Target, a DUF4296 domain-containing protein from Catalinimonas alkaloidigena: MWLGSCTPETDIQSGVPPEGLIDQQTMVDILIDIHLAEARANQLNIPPDSAAWYYRYQQEQILQDYGLDSARFRESYNYYLQNVPLIDEIYGALVDSLSAREARNQAVQRVPSLDSIRNAK

Starting binder, a 91-residue minibinder: MRRLASRLRALLELQPAAGLGPSPEAIFLLARLAKRGDPEAVEVLRELLRRARESGAPLHVHDSVVAKPDPEAVRFWREFRDRHYPGEFPD

This is the structural model for those sequences.
Amino acid sequence: MWLGSCTPETDIQSGVPPEGLIDQQTMVDILIDIHLAEARANQLNIPPDSAAWYYRYQQEQILQDYGLDSARFRESYNYYLQNVPLIDEIYGALVDSLSAREARNQAVQRVPSLDSIRNAK
Amino acid sequence: MRRLASRLRALLELQPAAGLGPSPEAIFLLARLAKRGDPEAVEVLRELLRRARESGAPLHVHDSVVAKPDPEAVRFWREFRDRHYPGEFPD
Repeated sequence: MWLGSCTPETDIQSGVPPEGLIDQQTMVDILIDIHLAEARANQLNIPPDSAAWYYRYQQEQILQDYGLDSARFRESYNYYLQNVPLIDEIYGALVDSLSAREARNQAVQRVPSLDSIRNAK
Repeated sequence: MRRLASRLRALLELQPAAGLGPSPEAIFLLARLAKRGDPEAVEVLRELLRRARESGAPLHVHDSVVAKPDPEAVRFWREFRDRHYPGEFPD
């Protein structure tokens, strides 16, 4: 079981950041886009096997929009996952941003795009 | 500092349209926390299963996240799911 101190200094020194670490704000923005894409996919009546392909395709397109490959994202995300204070901050900011989006969407009552539906396959 | 489970609960509750499912990454993070004994993570996972069973909606947890999920979290989640609802959620 965990015997060491859980101080912030100890957590900061728990691993070496990868070269080309994606900064926290960019990680938040990418994870927002991923979670929104997954929520939209669940509103579609897609068979389970097609849903798996749809999720993977959306994530690859999201990373491509940021000029990133999956290896760099994976290395950066795993670094943050190993650092509890950092991953807590990332998900806190993610929830705050999605809460703001939800408040705007309820005020406007937006309709989902048909183009997103046609991208399934 | 056990705030991550609360943030993941909040994330999952921000999908107000009916049938919006949880992200696989959120489930695997909750599974890691539940395996370590976080009672809120256990409660969130139980509620996810209850909703899926009551609605009849599939609960798909794909490894489509670009980060590889922790194998122990995946095993914990599958055992947790199958213990609560044996044979009701095929992969």

The binder sits on a largely helical face of the target. Its helix 1 lines up Leu4, Arg7, Leu8 and Leu11 near target Tyr91, with Ala10 at Val95 and Leu14 at Leu98 and Ser99. The next loop and the start of helix 2 meet target His35, Glu38, Ala39, Gln43 and Tyr77, while Leu29 reaches Leu81 and Tyr91. A later loop, His60 to Ala67, covers Pro48, Ala52, Tyr55, Gln59, Leu63, Ser70 and Tyr77. So the site is mostly greasy and aromatic, with polar and charged groups among the contacts.

All structures and binding effects here are computed estimates, and only experiments could confirm them. Each mutant is compared with the baseline, the best-ranked design at that point.

## Mutant 1

Q: The starting design is the baseline. What happens when p.Leu11Phe in helix 1 and p.Leu20Phe in the following loop are made together?

A: The pair is disfavored by the calculation. Leu11 touches target His35, Tyr91 and Leu94; Phe11 keeps His35 but trades the other two for Leu98. Leu20 rests on Ala39 and Gln43, whereas Phe20 moves to Ala41, Asn42 and Ala51. Elsewhere, binder Glu25 loses its hydrogen bond to Tyr77 and lies near Glu38, also negative. The larger aromatic rings probably do not fit the spaces the leucines fill, but the two mutations cannot be judged separately.

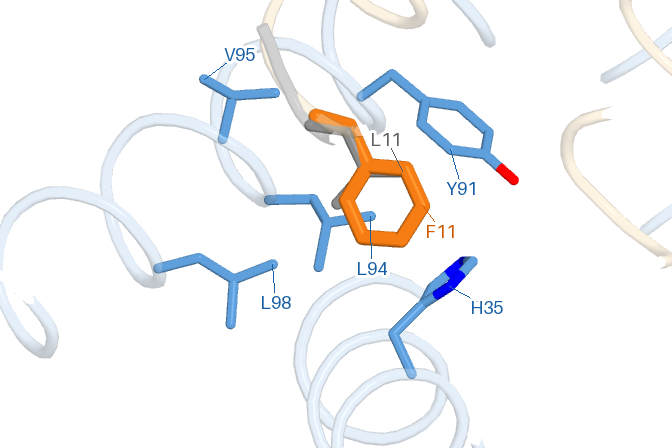
Close-up of p.Leu11Phe, with the old side chain gray, the new one orange and target residues His35, Tyr91, Leu94, Val95 and Leu98 blue. Only one of the repeated predictions is pictured each time, with dashes for its possible hydrogen bonds; a bond that most other predictions lack is treated as absent in the text.

## Mutant 2

Q: Both mutations here add positive charge to helix 1: p.Leu8Arg and p.Pro16Arg. How does the baseline respond?

A: Binding is predicted to be impaired by a large margin. In the baseline, Leu8 lies against the ring of target Tyr91, while Pro16 has no steady target contact. For the mutant, the model finds no placement it trusts, so there are no new contacts to read. A likely reason is that a charged side chain poorly replaces a greasy one at Tyr91, though Arg16 may contribute.

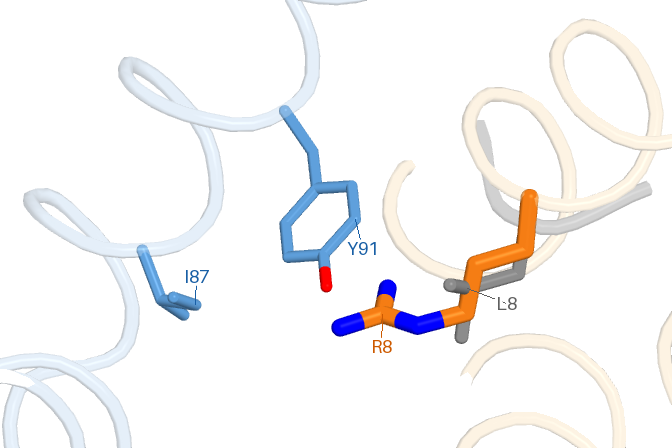
Close-up of p.Leu8Arg with target residues Ile87 and Tyr91.

## Mutant 3

Q: What do p.Leu4Pro, in helix 1, and p.Arg32Ile, in helix 2, do together?

A: They are disfavored by the calculation. Leu4 touches target Tyr91; Pro4 instead meets Val84, Ile87 and Asp88. Position 32 has only a marginal contact with Leu81 before and after. Leu11 also loses Tyr91, and Ser23 no longer rests on His35. Weaker coverage of the Tyr91 ring may explain the result, but the mutations are not tested apart.

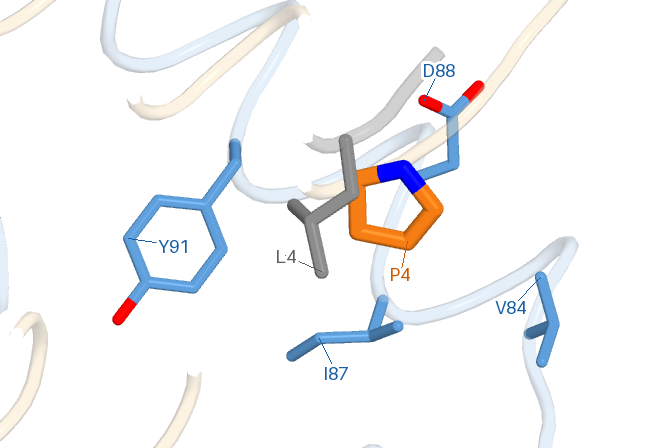
Close-up of p.Leu4Pro with target residues Val84, Ile87, Asp88 and Tyr91.

## Mutant 4

Q: In the later loop, p.Val66Leu lengthens a greasy side chain. Is that useful?

A: Yes: this single mutation is predicted to improve binding, and Leu66 is carried into the baseline. Val66 touches target Leu63 and Ser70, and its backbone hydrogen-bonds to Gln59. Leu66 reaches Ile34, Gln59, Phe73 and Tyr77. There are costs, since Leu11 loses Tyr91 and His62 loses Ala52. The longer side chain probably fills this greasy, aromatic pocket better.

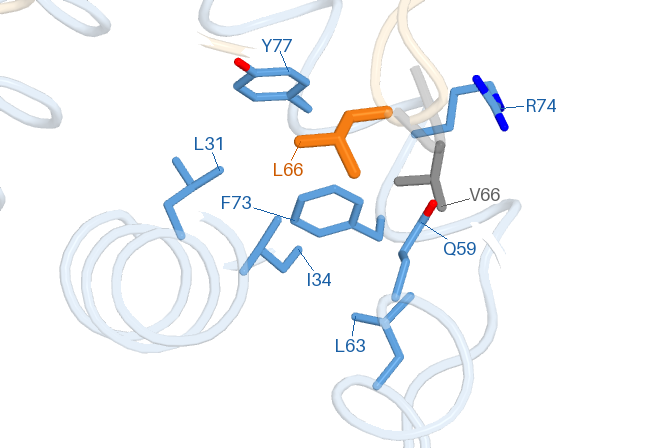
Close-up of p.Val66Leu with target residues Leu31, Ile34, Gln59, Leu63, Phe73, Arg74 and Tyr77.

## Mutant 5

Q: Leu59 lies in the loop before His60 and has no steady contact with the target. Can it be trimmed with p.Leu59Ala?

A: The calculation strongly disfavors it. Ala59 touches nothing on the target either, yet the whole binder shifts. Gln15 and Leu20 leave target Ala39, and the backbone of Gly19 loses its hydrogen bond to Gln43. New contacts from Arg7 to Asp88, Leu11 to Tyr91 and Leu14 to Glu102 do not make up for this. Contacts at position 59 cannot explain the loss; perhaps the larger leucine supports the binder's own fold.

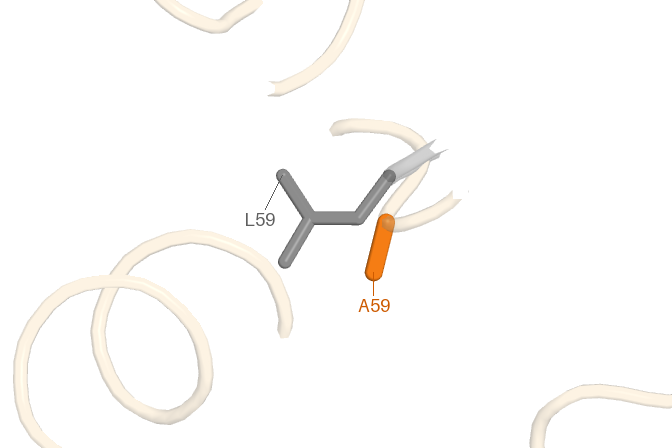
Close-up of p.Leu59Ala, with the old binder laid onto the new pose and no target residue close enough to be drawn.

## Mutant 6

Q: What follows from p.His60Tyr, one residue further along that loop?

A: Binding is predicted to be much impaired. His60 rests on target Pro48, while Tyr60 contacts Ala52 and hydrogen-bonds to Asp49. Despite that new bond, the binder shifts, and Gln15, Gly19 and Leu20 lose their contacts with Ala39 and Gln43. The bulkier ring may not fit without moving the binder.

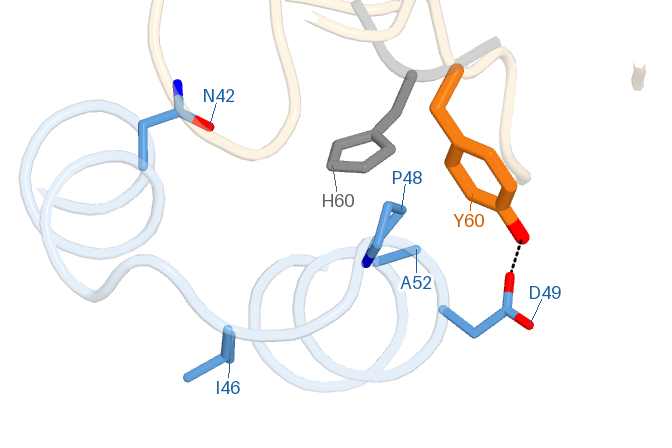
Close-up of p.His60Tyr with target residues Asn42, Ile46, Pro48, Asp49 and Ala52.

## Mutant 7

Q: Near the binder's start, p.Arg2Ile swaps a positive side chain for a greasy one. Does it matter?

A: Hardly: the calculation ranks it level with the baseline, which stays unchanged. Arg2 has no steady target contact, and Ile2 gains one with Asp88. A greasy side chain beside a negative one probably offers little.

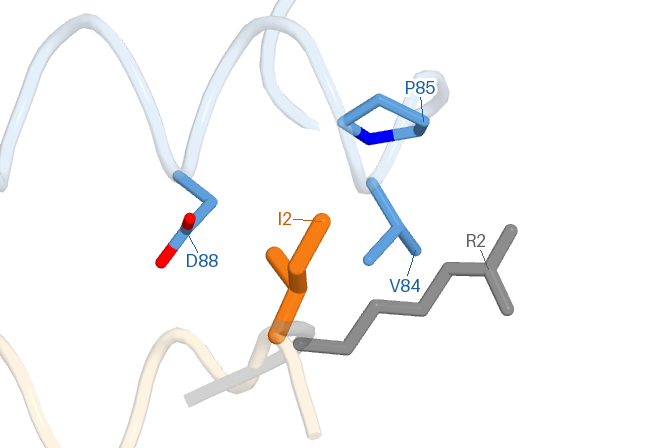
Close-up of p.Arg2Ile with target residues Val84, Pro85 and Asp88.

## Mutant 8

Q: Leu14 lies in helix 1, toward its far end. What does p.Leu14Thr do?

A: This mutation is predicted to impair binding. Leu14 sits firmly against target Leu98 and Ser99, and Thr14 makes only slight contact with the same two residues. The smaller, more polar side chain probably covers Leu98 less well.

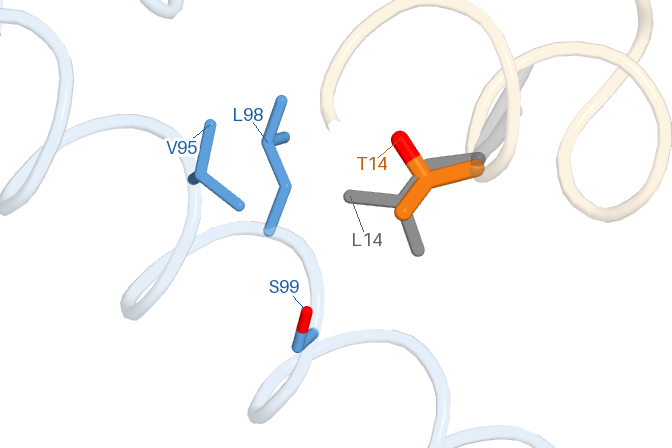
Close-up of p.Leu14Thr with target residues Val95, Leu98 and Ser99.

## Mutant 9

Q: Now p.Arg3Asp and p.Leu4Ile change neighboring residues near the binder's start. What is the result?

A: The pair is strongly disfavored by the calculation. Residue 3 only grazes target Asp88 in both versions, but its charge flips from positive to negative. Ile4 touches Asp88 rather than Tyr91. Further off, Gln15 loses Ala39, Leu20 loses Arg40 and the backbone of Gly19 loses Gln43. Like charges at Asp88 may contribute, but neither mutation can be blamed alone.

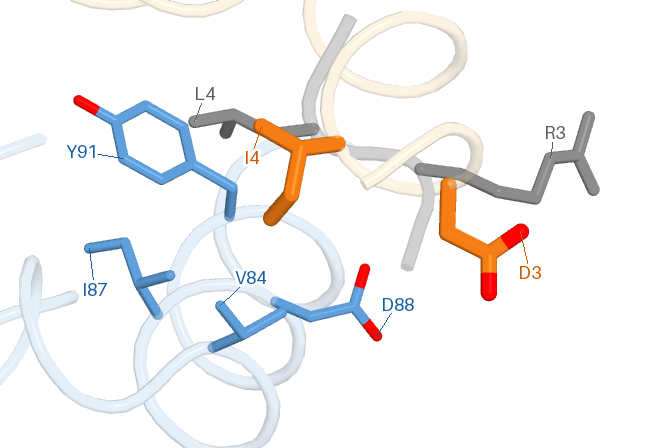
Close-up of p.Leu4Ile and p.Arg3Asp with target residues Val84, Ile87, Asp88 and Tyr91.

## Mutant 10

Q: Asp63, in the later loop, has no steady target contact. Is its charge free to flip, as in p.Asp63Arg?

A: Apparently not, since the mutation is predicted to impair binding. Arg63 makes no steady contact either, but the binder shifts: Ala10 loses target Val95, Gln15 loses Ala39 and the backbone of Gly19 loses Gln43. Leu11 regains Tyr91, and Pro16 and the backbone of Leu20 reach Asn42. The contacts do not show why reversing this charge moves the binder.

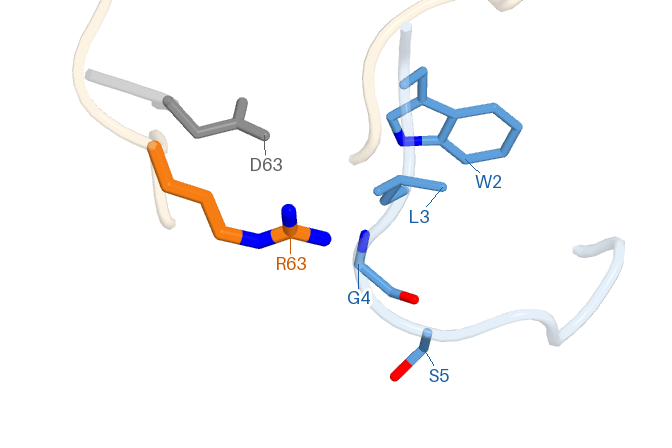
Close-up of p.Asp63Arg with target residues Trp2, Leu3, Gly4 and Ser5.

## Mutant 11

Q: Two glutamates are replaced at once, by p.Glu25Ser in helix 2 and p.Glu54Ala in helix 3. What changes?

A: The pair is predicted to improve binding, and both mutations join Leu66 in the baseline. Glu25 touches target His35 and Tyr77 and hydrogen-bonds to Tyr77, but lies close to the like charge of Glu38. Ser25 gives up the Tyr77 bond, keeps a backbone hydrogen bond to Glu38 and adds one from its side chain. Ser23 also bonds to Glu38, and the backbones of Gly21 and His60 bond to Ala39 and Asn42. Relief from the repulsion between glutamates is a plausible reason. Position 54 has no steady target contact in either form, yet its share remains untested.

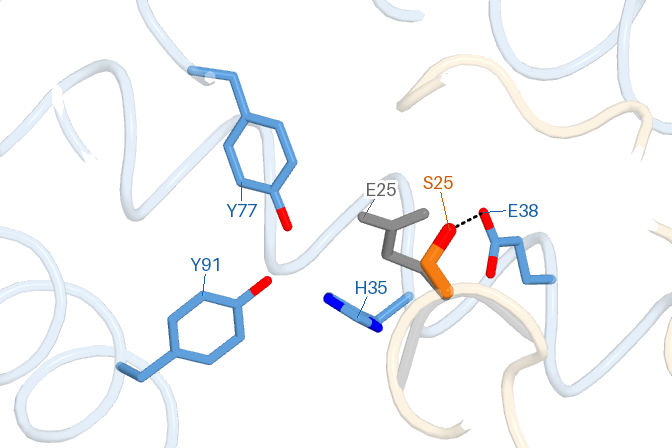
Close-up of p.Glu25Ser with target residues His35, Glu38, Tyr77 and Tyr91.

## Mutant 12

Q: In this new baseline, what do p.Leu14Thr and p.Asp63Arg do when combined?

A: Their combination is strongly disfavored by the calculation. Thr14 again only grazes target Leu98 and Ser99, and Arg63 again lacks a steady contact. Ser23 loses its contact with His35, Ser64 loses Ala52, and the backbone of His60 loses its bond to Asn42. Leu66 gains Leu31 and Tyr77 without rescuing the design. Poorer cover of Leu98 probably contributes, in line with the result for Thr14 alone.

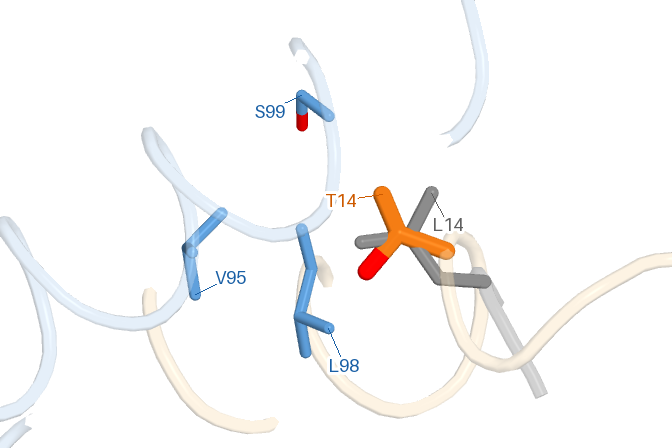
Close-up of p.Leu14Thr with target residues Val95, Leu98 and Ser99.

## Mutant 13

Q: At the end of helix 1, what is the effect of p.Gln15Leu with p.Ala18Glu?

A: The calculation sees essentially no difference, and the baseline stands. Leu15 touches target Ala39 just as Gln15 does. Ala18 has no steady target contact, while Glu18 comes near Glu102, another negative charge. With the main contact preserved, a neutral result is reasonable, although opposing effects could be hidden in the pair.

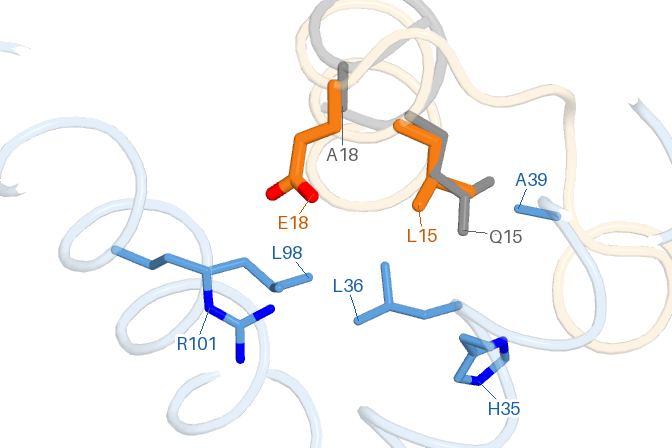
Close-up of p.Gln15Leu and p.Ala18Glu with target residues His35, Leu36, Ala39, Leu98 and Arg101.

## Mutant 14

Q: How does the baseline take p.Leu4Ile in helix 1 together with p.Leu20Pro in the loop?

A: Binding is predicted to be severely impaired. Leu4 touches target Ile87 and Tyr91, of which Ile4 keeps only Tyr91. Pro20 holds Ala39 but exchanges Arg40 for Gln43. Around it, the backbone bonds from Gly19 to Gln43 and from Gly21 to Ala39 disappear, and Ser23 leaves His35. Proline's rigid ring may disturb this loop, but Ile4 could share the blame.

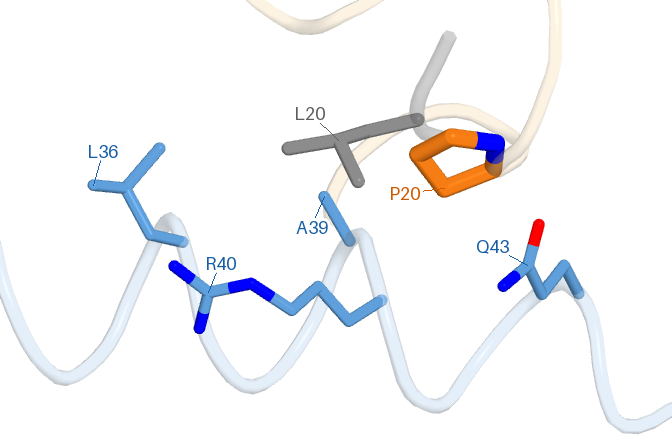
Close-up of p.Leu20Pro with target residues Leu36, Ala39, Arg40 and Gln43.

## Mutant 15

Q: What if p.His60Tyr and p.Asp63Arg are placed in the same loop?

A: The calculation disfavors the pair by a wide margin. His60 rests on target Asn45 and its backbone bonds to Asn42; Tyr60 touches Pro48 instead. Arg63 still has no steady contact. Nearby, Ser64 loses Ala52, Val65 trades Glu38 for Gln59, and Leu66 trades Gln59 for Tyr77. Tyrosine's bulk may again be a poor fit, with Arg63 possibly adding to the harm.

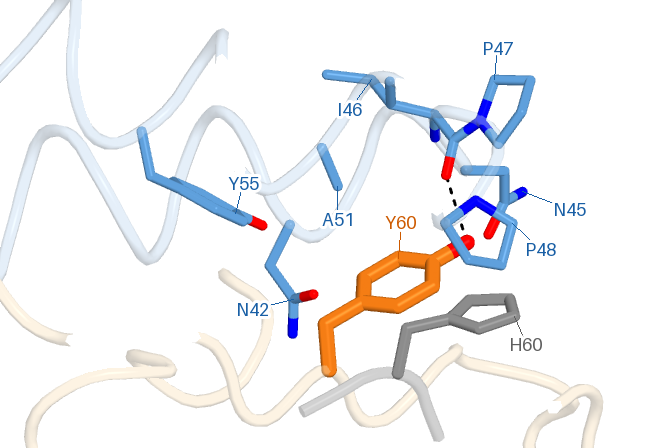
Close-up of p.His60Tyr with target residues Asn42, Asn45, Ile46, Pro47, Pro48, Ala51 and Tyr55.

## Mutant 16

Q: Two loop histidines become asparagines in p.His60Asn and p.His62Asn. Are the smaller polar side chains adequate?

A: Together they are predicted to impair binding. Asn60 loses target Asn45 and the backbone bond to Asn42, leaving a faint contact with Tyr55. His62 covers Pro48, Ala51 and Tyr55, but Asn62 only brushes Pro48. Losing both aromatic rings probably leaves this patch less well covered, though the two positions are not separated.

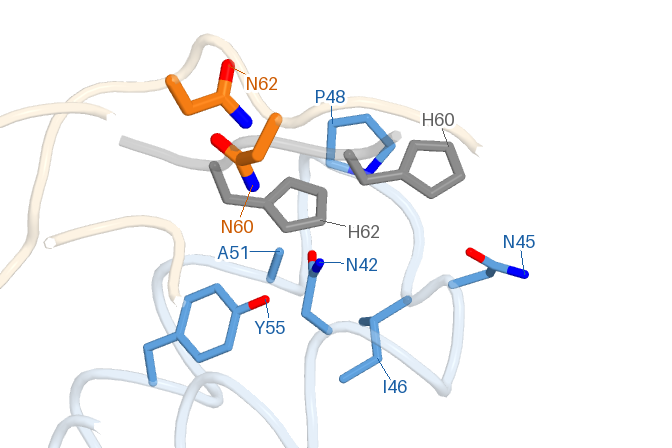
Close-up of p.His62Asn and p.His60Asn with target residues Asn42, Asn45, Ile46, Pro48, Ala51 and Tyr55.

## What this target wants from a binder

The best-ranked design is the baseline from Mutant 11, carrying p.Val66Leu, p.Glu25Ser and p.Glu54Ala. It is predicted to bind far better than the starting design: MRRLASRLRALLELQPAAGLGPSPSAIFLLARLAKRGDPEAVEVLRELLRRARASGAPLHVHDSVLAKPDPEAVRFWREFRDRHYPGEFPD

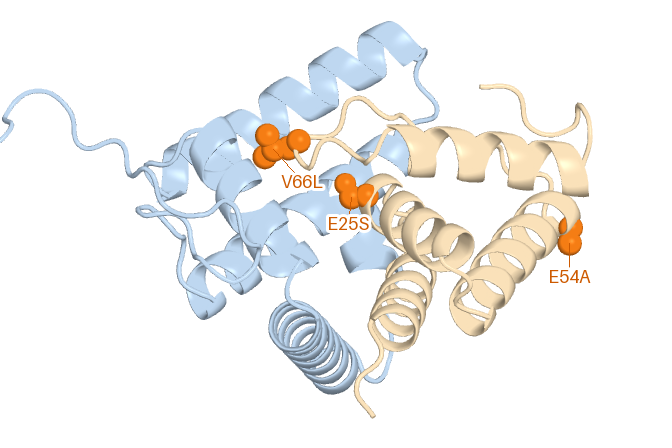
The whole final complex, with the target pale blue, the binder pale orange and the side chains that differ from the start shown as orange spheres.

The predictions favor a greasy helix 1 against target Ile87, Tyr91, Leu94, Val95 and Leu98. Leucine is the best choice tried at positions 4, 8, 11 and 14, but only position 14 is tested alone; the evidence at the others comes from paired mutations. At position 66, leucine outranks valine in a clean single test, which favors a longer greasy side chain among Ile34, Leu63 and Phe73.

Near Glu38, the predictions favor a small polar residue that can hydrogen-bond, such as Ser25, over another negative charge, though p.Glu54Ala accompanies that gain. In the later loop they favor keeping His60, since tyrosine is strongly disfavored even alone; His62 is probably worth keeping too, on paired evidence. Leu20 also appears best left alone, as both replacements rank lower, each alongside another mutation.

Lack of target contact does not make a position free to change. Leu59 and Asp63 touch nothing steadily, yet p.Leu59Ala and p.Asp63Arg are each disfavored alone. Position 2 looks more tolerant. What the predictions advise against is charge facing Tyr91, negative charge beside Glu38, and changes that shift the loop from Gly19 to Ser23 away from His35, Ala39 and Gln43.